# Fitting a minibinder to the helices of a transposase

The surface this binder covers is mostly helical, with hydrophobic side chains set among lysines and arginines. It belongs to an IS116/IS110/IS902 family transposase from Flavobacteriaceae.

Target sequence: MRYDLPLRSRKKSGPSKKLLSLRDRLVRQRAGYKASSREQKDILKRKDSELLFKVQDRMIRELSKQIKEIENEMQQIIKSSPELDHIFVLLKTIKCIGDQAALFLLVYTGAFTKFRNARQFSAYCGVAPFPNRSGTSLRGTTRVSHLANKKMKSLLDMCAKSSICYNMEIKDYYFRRLAEGKSKMSTVNVIRNKLISRVFAVINRDTPYVDLWKYAS

The starting minibinder, 70 residues long: DDEEKKKEASKYMEAFKEILDEEDIENIKNDNGPFIIELLLDFIGEENPEVLEDFLEEYLSEEEIKKLME

Co-folded model of the target and the binder:
Amino acid sequence: MRYDLPLRSRKKSGPSKKLLSLRDRLVRQRAGYKASSREQKDILKRKDSELLFKVQDRMIRELSKQIKEIENEMQQIIKSSPELDHIFVLLKTIKCIGDQAALFLLVYTGAFTKFRNARQFSAYCGVAPFPNRSGTSLRGTTRVSHLANKKMKSLLDMCAKSSICYNMEIKDYYFRRLAEGKSKMSTVNVIRNKLISRVFAVINRDTPYVDLWKYAS
Amino acid sequence: DDEEKKKEASKYMEAFKEILDEEDIENIKNDNGPFIIELLLDFIGEENPEVLEDFLEEYLSEEEIKKLME
């Protein structure tokens, strides 16, 4: 049986954005040490720099250990909450959404407590801008224009591109739009918006995603 | 099945090349690069970094690739 007490979901607390941000910083630091070590090996003589490489290698190993500990903690938080685990599993029923994408979606949406629908989320991520209505546009332009949502937009763009690579119906749609003269960017935008809508449909329906193209053939 | 996984990874990267744009390359080269590389390796399998490296050789220098890859 489980000995760890499950994280209570009274505030719908998934893994915090702080934990994810810390992981991201550690990953970047590790990449920096790896790059520095390779450059220095090419320039410096081995005997003159043995301590430098030894210290850099130790830093890489320690950062990898800390990254793994943070990943394990985030997974434990999800697994200890039936509600979080259920959402995580539902997200992963969408083929182009794996462990990393599902984790990021969970964290940035606050387990889908911050956004009730795809339109709110798309606006937050800056992927569905509309011209403001004359004289009254307040939130759309300033909030959509920058922010920490840049990483989520990048993630969603990559998931949309992955779906083009894996899914024949989506791939056919992509190339059909190009044949009609539409741009790559506008087509990826459409597919990304469809993906966001499907994410929220799965969560709001509380039922697994069904890939109907798999049965059409 | 290592051969089959490598073929699937190569097929993925060829498909990705067909849809790639300039913004994708800029994101790989900037400080978001490690995140993008993690996603690509998650999509093609972490055991296939050489497939990703082969793809990147068309867009990045060997030094840039070494900085992004282990």

Every structure and outcome here comes from computation, with nothing measured in a lab. Each candidate changes the binder and is compared with the best design so far.

## Tyr12 to Phe

Problem: Does Tyr12 to Phe improve binding to the target?

Solution: Yes, it is predicted to. Either ring, in the binder's first helix, rests against the target's Ser162, Cys165 and Tyr166, so contacts alone don't explain the gain. Perhaps the hydroxyl is costly to bury. Phe12 carries forward.

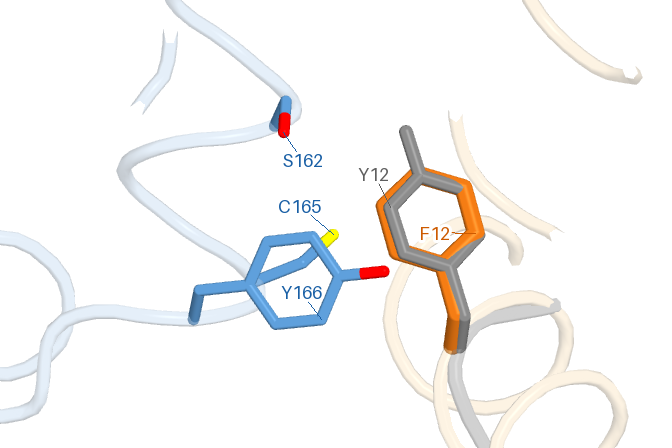
Tyr12 to Phe near Ser162, Cys165 and Tyr166, with the old side chain gray, the new one orange and target residues blue. In every panel, a dashed line is a polar contact in that particular model; the text goes by what most predictions agree on, which may be fewer bonds.

## Asn30 to Gln and Glu62 to His

Problem: Are Asn30 to Gln and Glu62 to His likely to hurt the interaction?

Solution: No, it probably stays the same. Loop residue Asn30 only grazes the target's Lys150, while Gln30 and both versions of position 62, in helix five, lack lasting contacts. Salt bridges reshuffle elsewhere, and neither change is kept.

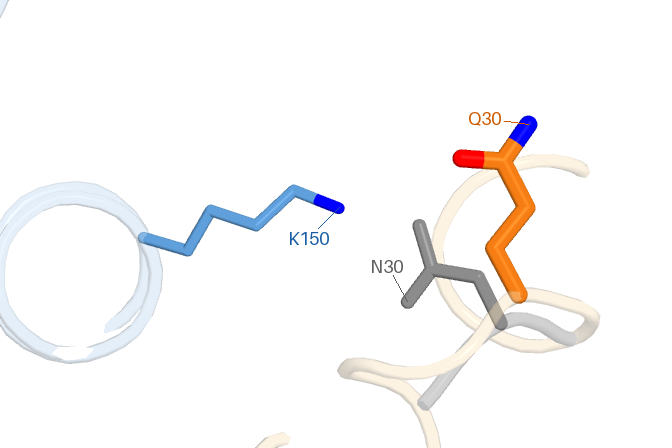
Asn30 to Gln beside the target's Lys150.

## Phe35 to Gln and Pro49 to Val

Problem: Should I worry that Phe35 to Gln and Pro49 to Val might wreck binding?

Solution: Yes, binding is predicted to worsen sharply. Phe35, in helix three, nestles against the target's Phe104, Lys151, Ser154 and Leu155. Gln35 hydrogen-bonds to the target's Asp24 and Lys151 but leaves Leu155, and the binder shifts. Pro49 merely brushes the target's Lys34, and Val49 loses that. The missing aromatic ring is the likelier cause, though neither change is tried alone.

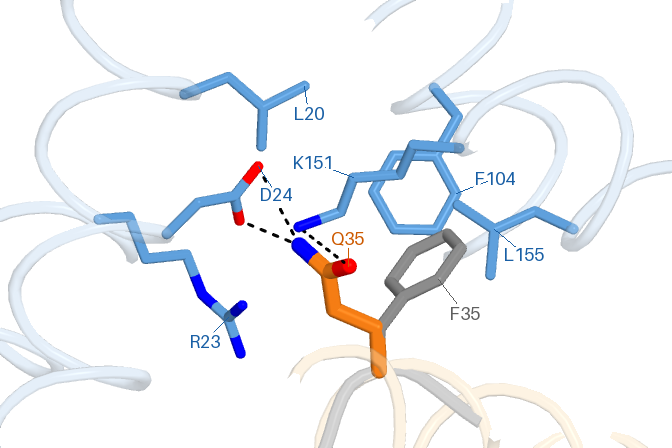
Phe35 to Gln among the target's Arg23, Asp24, Phe104, Lys151 and Leu155.

## Ile19 to Tyr and Asp42 to Ser

Problem: Are Ile19 to Tyr and Asp42 to Ser likely to strengthen binding?

Solution: No, they probably weaken it greatly. Ile19, in helix one, fits against the target's Lys161, Ile164 and Tyr174, while Asp42, in helix three, meets its Gln100. With both replaced, no reliable binding arrangement emerges. Tyrosine may be too bulky, but serine could share the blame.

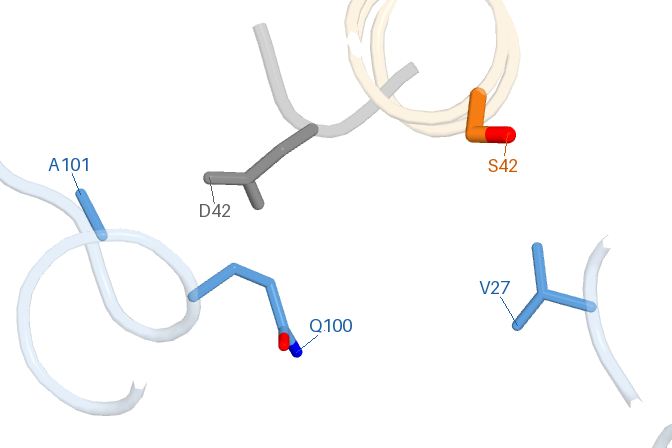
Asp42 to Ser near the target's Val27, Gln100 and Ala101.

## Leu40 to Lys

Problem: Would Leu40 to Lys help or hurt the interaction?

Solution: Hurt, according to the prediction. Leu40, in helix three, leans on the target's Met158. Lys40 finds no steady partner, and the binder sits differently. A charged tip probably suits this greasy spot poorly.

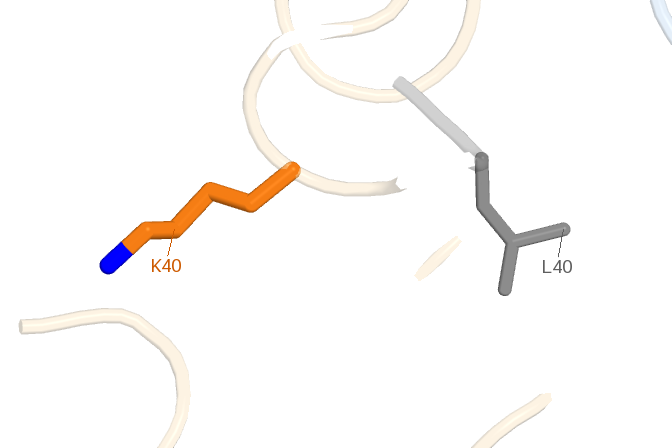
Leu40 to Lys, with no target residue close enough to draw.

## Glu23 to Pro

Problem: Would Glu23 to Pro make the binder better?

Solution: Probably not; it looks far worse. Glu23 forms a salt bridge with the target's Lys153, whereas the proline version cannot be placed with confidence. Proline removes the charge and may also distort the binder's second helix.

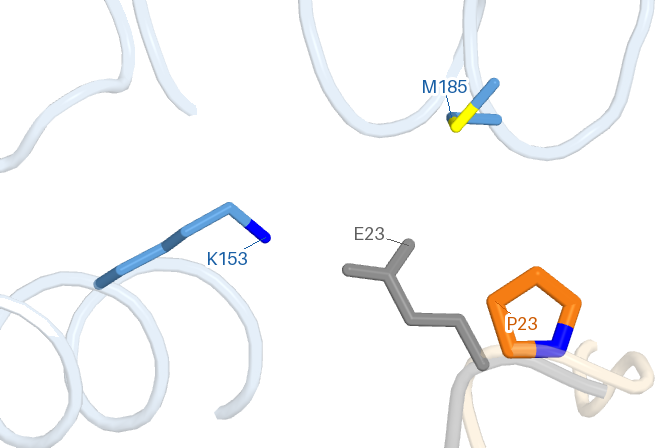
Glu23 to Pro near the target's Lys153 and Met185.

## Leu39 to His and Asp42 to Gln

Problem: Do Leu39 to His and Asp42 to Gln improve binding?

Solution: No, predicted binding gets worse. Leu39, in helix three, touches the target's Leu155 and Met158. His39 trades Leu155 for Cys159 and a hydrogen bond to Ser162, while Gln42 leaves Gln100 and only skims Gly98. The binder's Leu40 and Phe43 both lose Met158, suggesting that the pair loosens the hydrophobic center.

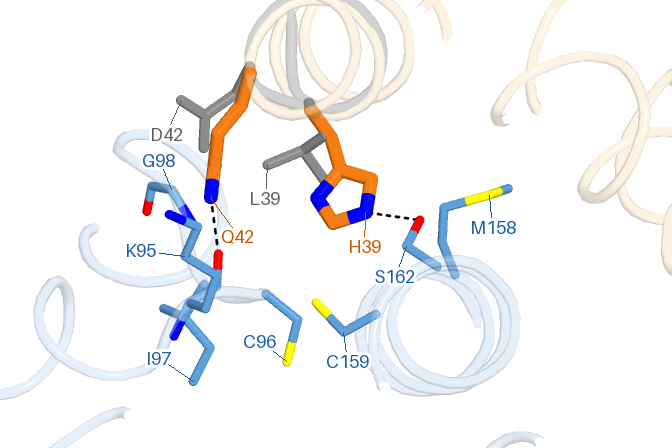
Leu39 to His and Asp42 to Gln near the target's Gly98, Met158, Cys159 and Ser162.

## Glu46 to Tyr

Problem: Could you tell me whether Glu46 to Tyr is likely to hurt?

Solution: No, the interaction probably holds level. Loop residue Glu46 pairs with the target's Arg23 and Arg30 but lies near its negative Glu71. Tyr46 just brushes Arg23 and Gln100, so lost attraction and relieved repulsion may cancel. Glu46 stays.

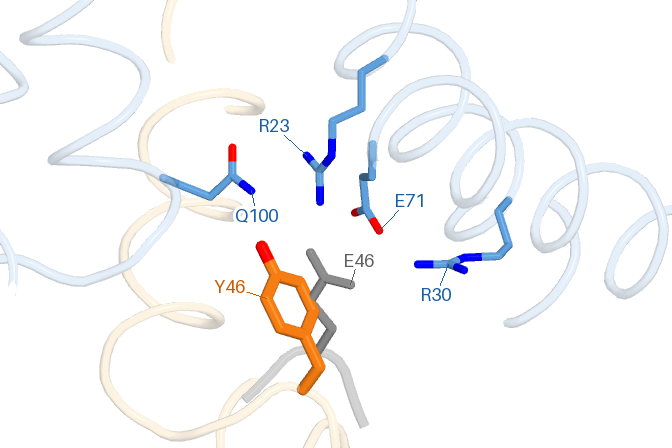
Glu46 to Tyr near the target's Arg23, Arg30, Glu71 and Gln100.

## Lys66 to Glu

Problem: I'm worried Lys66 to Glu might wreck binding. Should I be?

Solution: No, the prediction says it enhances binding. Lys66, in helix five, has no stable partner in the best design so far, while Glu66 settles against the target's Arg38. A negative side chain plausibly suits that positive neighbor. Glu66 joins Phe12.

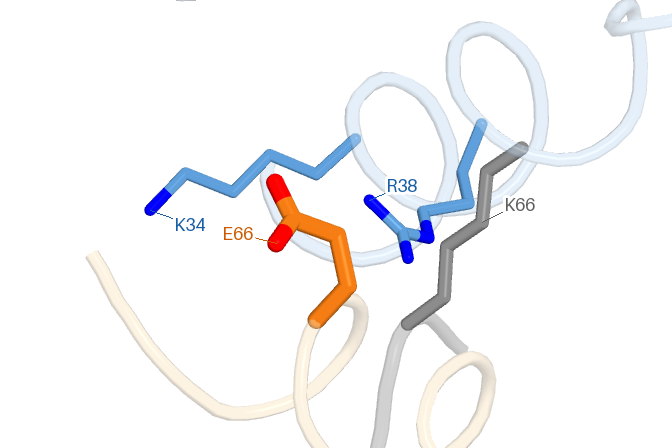
Lys66 to Glu beside the target's Lys34 and Arg38.

## Phe16 to Lys

Problem: Is Phe16 to Lys likely to strengthen binding?

Solution: No, it probably weakens it severely. Phe16, in helix one, lies across the target's Met158, Lys161 and Cys165. With lysine, no dependable complex is predicted, likely because a broad nonpolar ring gives way to a positive charge beside Lys161.

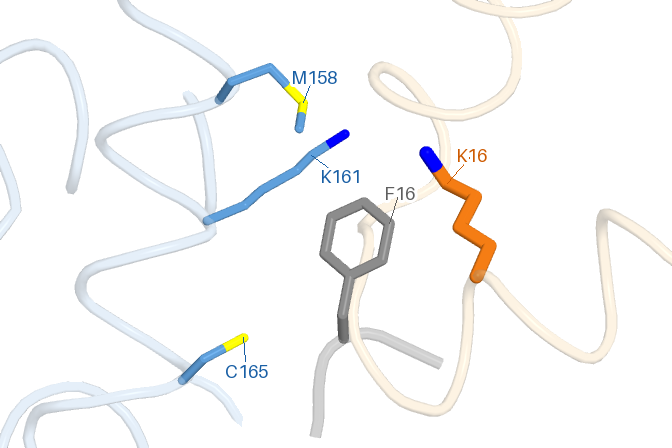
Phe16 to Lys near the target's Met158, Lys161 and Cys165.

## Asn32 to Leu and Glu63 to Arg

Problem: Would Asn32 to Leu and Glu63 to Arg help or hurt?

Solution: Hurt, in the model. Asn32, in helix three, hydrogen-bonds to the target's Ser154. Leu32 cannot, and rests on Lys150 and Lys151 instead. Position 63 has no steady contact either way. Salt bridges to the target's Lys161 and Lys171 also vanish, and the blame can't be divided.

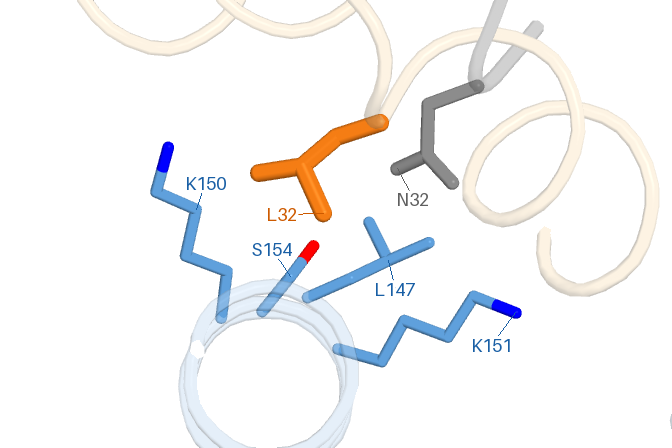
Asn32 to Leu near the target's Lys150, Lys151 and Ser154.

## Leu39 to Tyr

Problem: Would Leu39 to Tyr make the binder better?

Solution: Probably not; it looks much worse. Tyr39 keeps leucine's partners on the target, Leu155 and Met158, reaches Cys159, and hydrogen-bonds to Ser162 and the Cys96 backbone. Yet the binder's Phe12 loses Tyr166, and Glu18 and Asp21 lose salt bridges. As with histidine, a polar ring here may push neighboring contacts out of place.

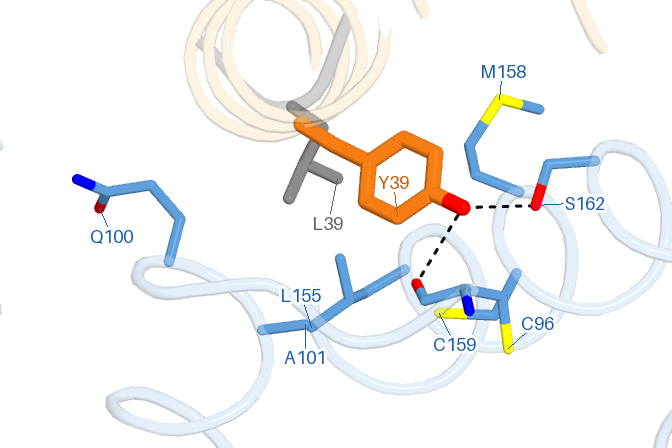
Leu39 to Tyr among the target's Cys96, Leu155, Met158, Cys159 and Ser162.

## Asp42 to Glu and Lys67 to Ile

Problem: Do Asp42 to Glu and Lys67 to Ile improve binding?

Solution: Yes, the prediction improves. Asp42 touches the target's Gln100 and hydrogen-bonds to the Asp99 backbone. The longer Glu42 adds Gly98 and a bond to the Gln100 backbone, despite approaching Asp99's negative charge. In helix five, Ile67 keeps lysine's contacts with the target's Ala31 and Ala35 and adds Lys34. Either could be responsible, and both carry forward.

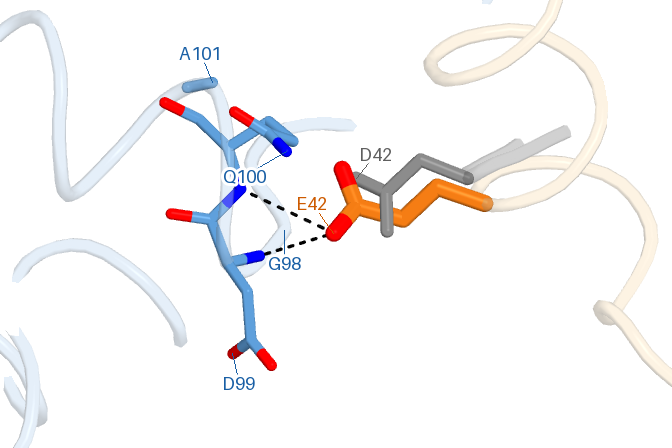
Asp42 to Glu beside the target's Gly98, Asp99, Gln100 and Ala101.

## Asp31 to Arg

Problem: Is Asp31 to Arg likely to hurt the interaction?

Solution: Yes, it likely does. Both versions of this loop residue touch the target's Arg28, but arginine brings like charges together. That repulsion may explain why the binder's Asn32 loses a hydrogen bond to Lys151.

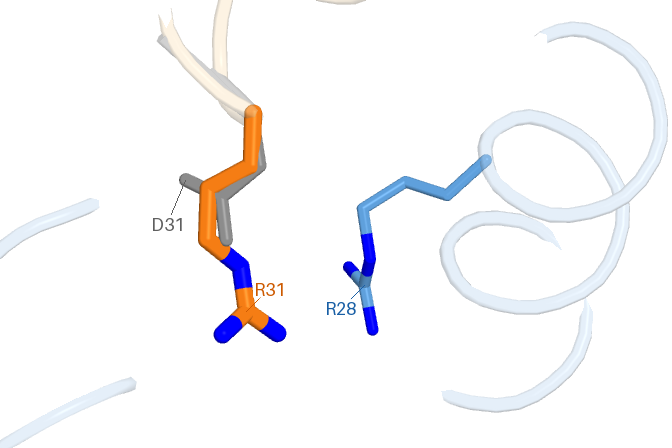
Asp31 to Arg beside the target's Arg28.

## Glu42 to Asp and Phe43 to Tyr

Problem: Should I worry that Glu42 to Asp and Phe43 to Tyr might wreck binding?

Solution: Yes, a large loss is predicted. The binder shifts, and position 42 leaves the target's Gly98 to Gln100 stretch for salt bridges with Arg28 and Lys151. Phe43 sits on the target's Met158 and Ser162, whereas Tyr43 hardly reaches Ala35. Earlier designs tolerate Asp42, so the added hydroxyl is the main suspect, though it isn't tested alone.

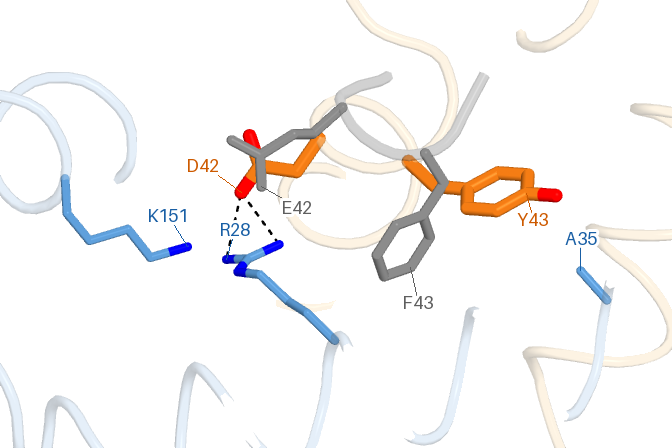
Glu42 to Asp and Phe43 to Tyr, with the target's Arg28, Ala35 and Lys151.

## What this target wants

The best design overall carries Tyr12 to Phe, Asp42 to Glu, Lys66 to Glu and Lys67 to Ile. It is predicted to bind far better than the start, through a confidently modelled interface.

Its sequence: DDEEKKKEASKFMEAFKEILDEEDIENIKNDNGPFIIELLLEFIGEENPEVLEDFLEEYLSEEEIEILME

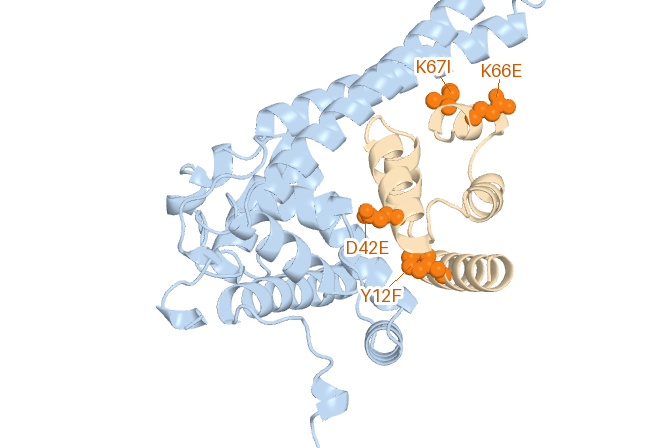
The whole final complex, with the target pale blue, the binder pale orange and changed side chains as orange spheres.

The predictions favor a nonpolar center around the target's Leu155, Met158 and Cys165: phenylalanine at binder positions 12, 16, 35 and 43, and aliphatic side chains at 19, 36, 39 and 40. Around it, they favor Asn32 hydrogen-bonding to the target's Ser154, Glu42 reaching backbone atoms, and Ile67 covering small alanines, though these are only tested in paired changes. Acidic residues at binder positions 23, 31 and 66 suit nearby lysines and arginines.

They disfavor charges or polar rings in the center, proline at position 23, and a positive charge facing the target's Arg28. Extra hydrogen bonds do not appear to repay disturbed hydrophobic packing.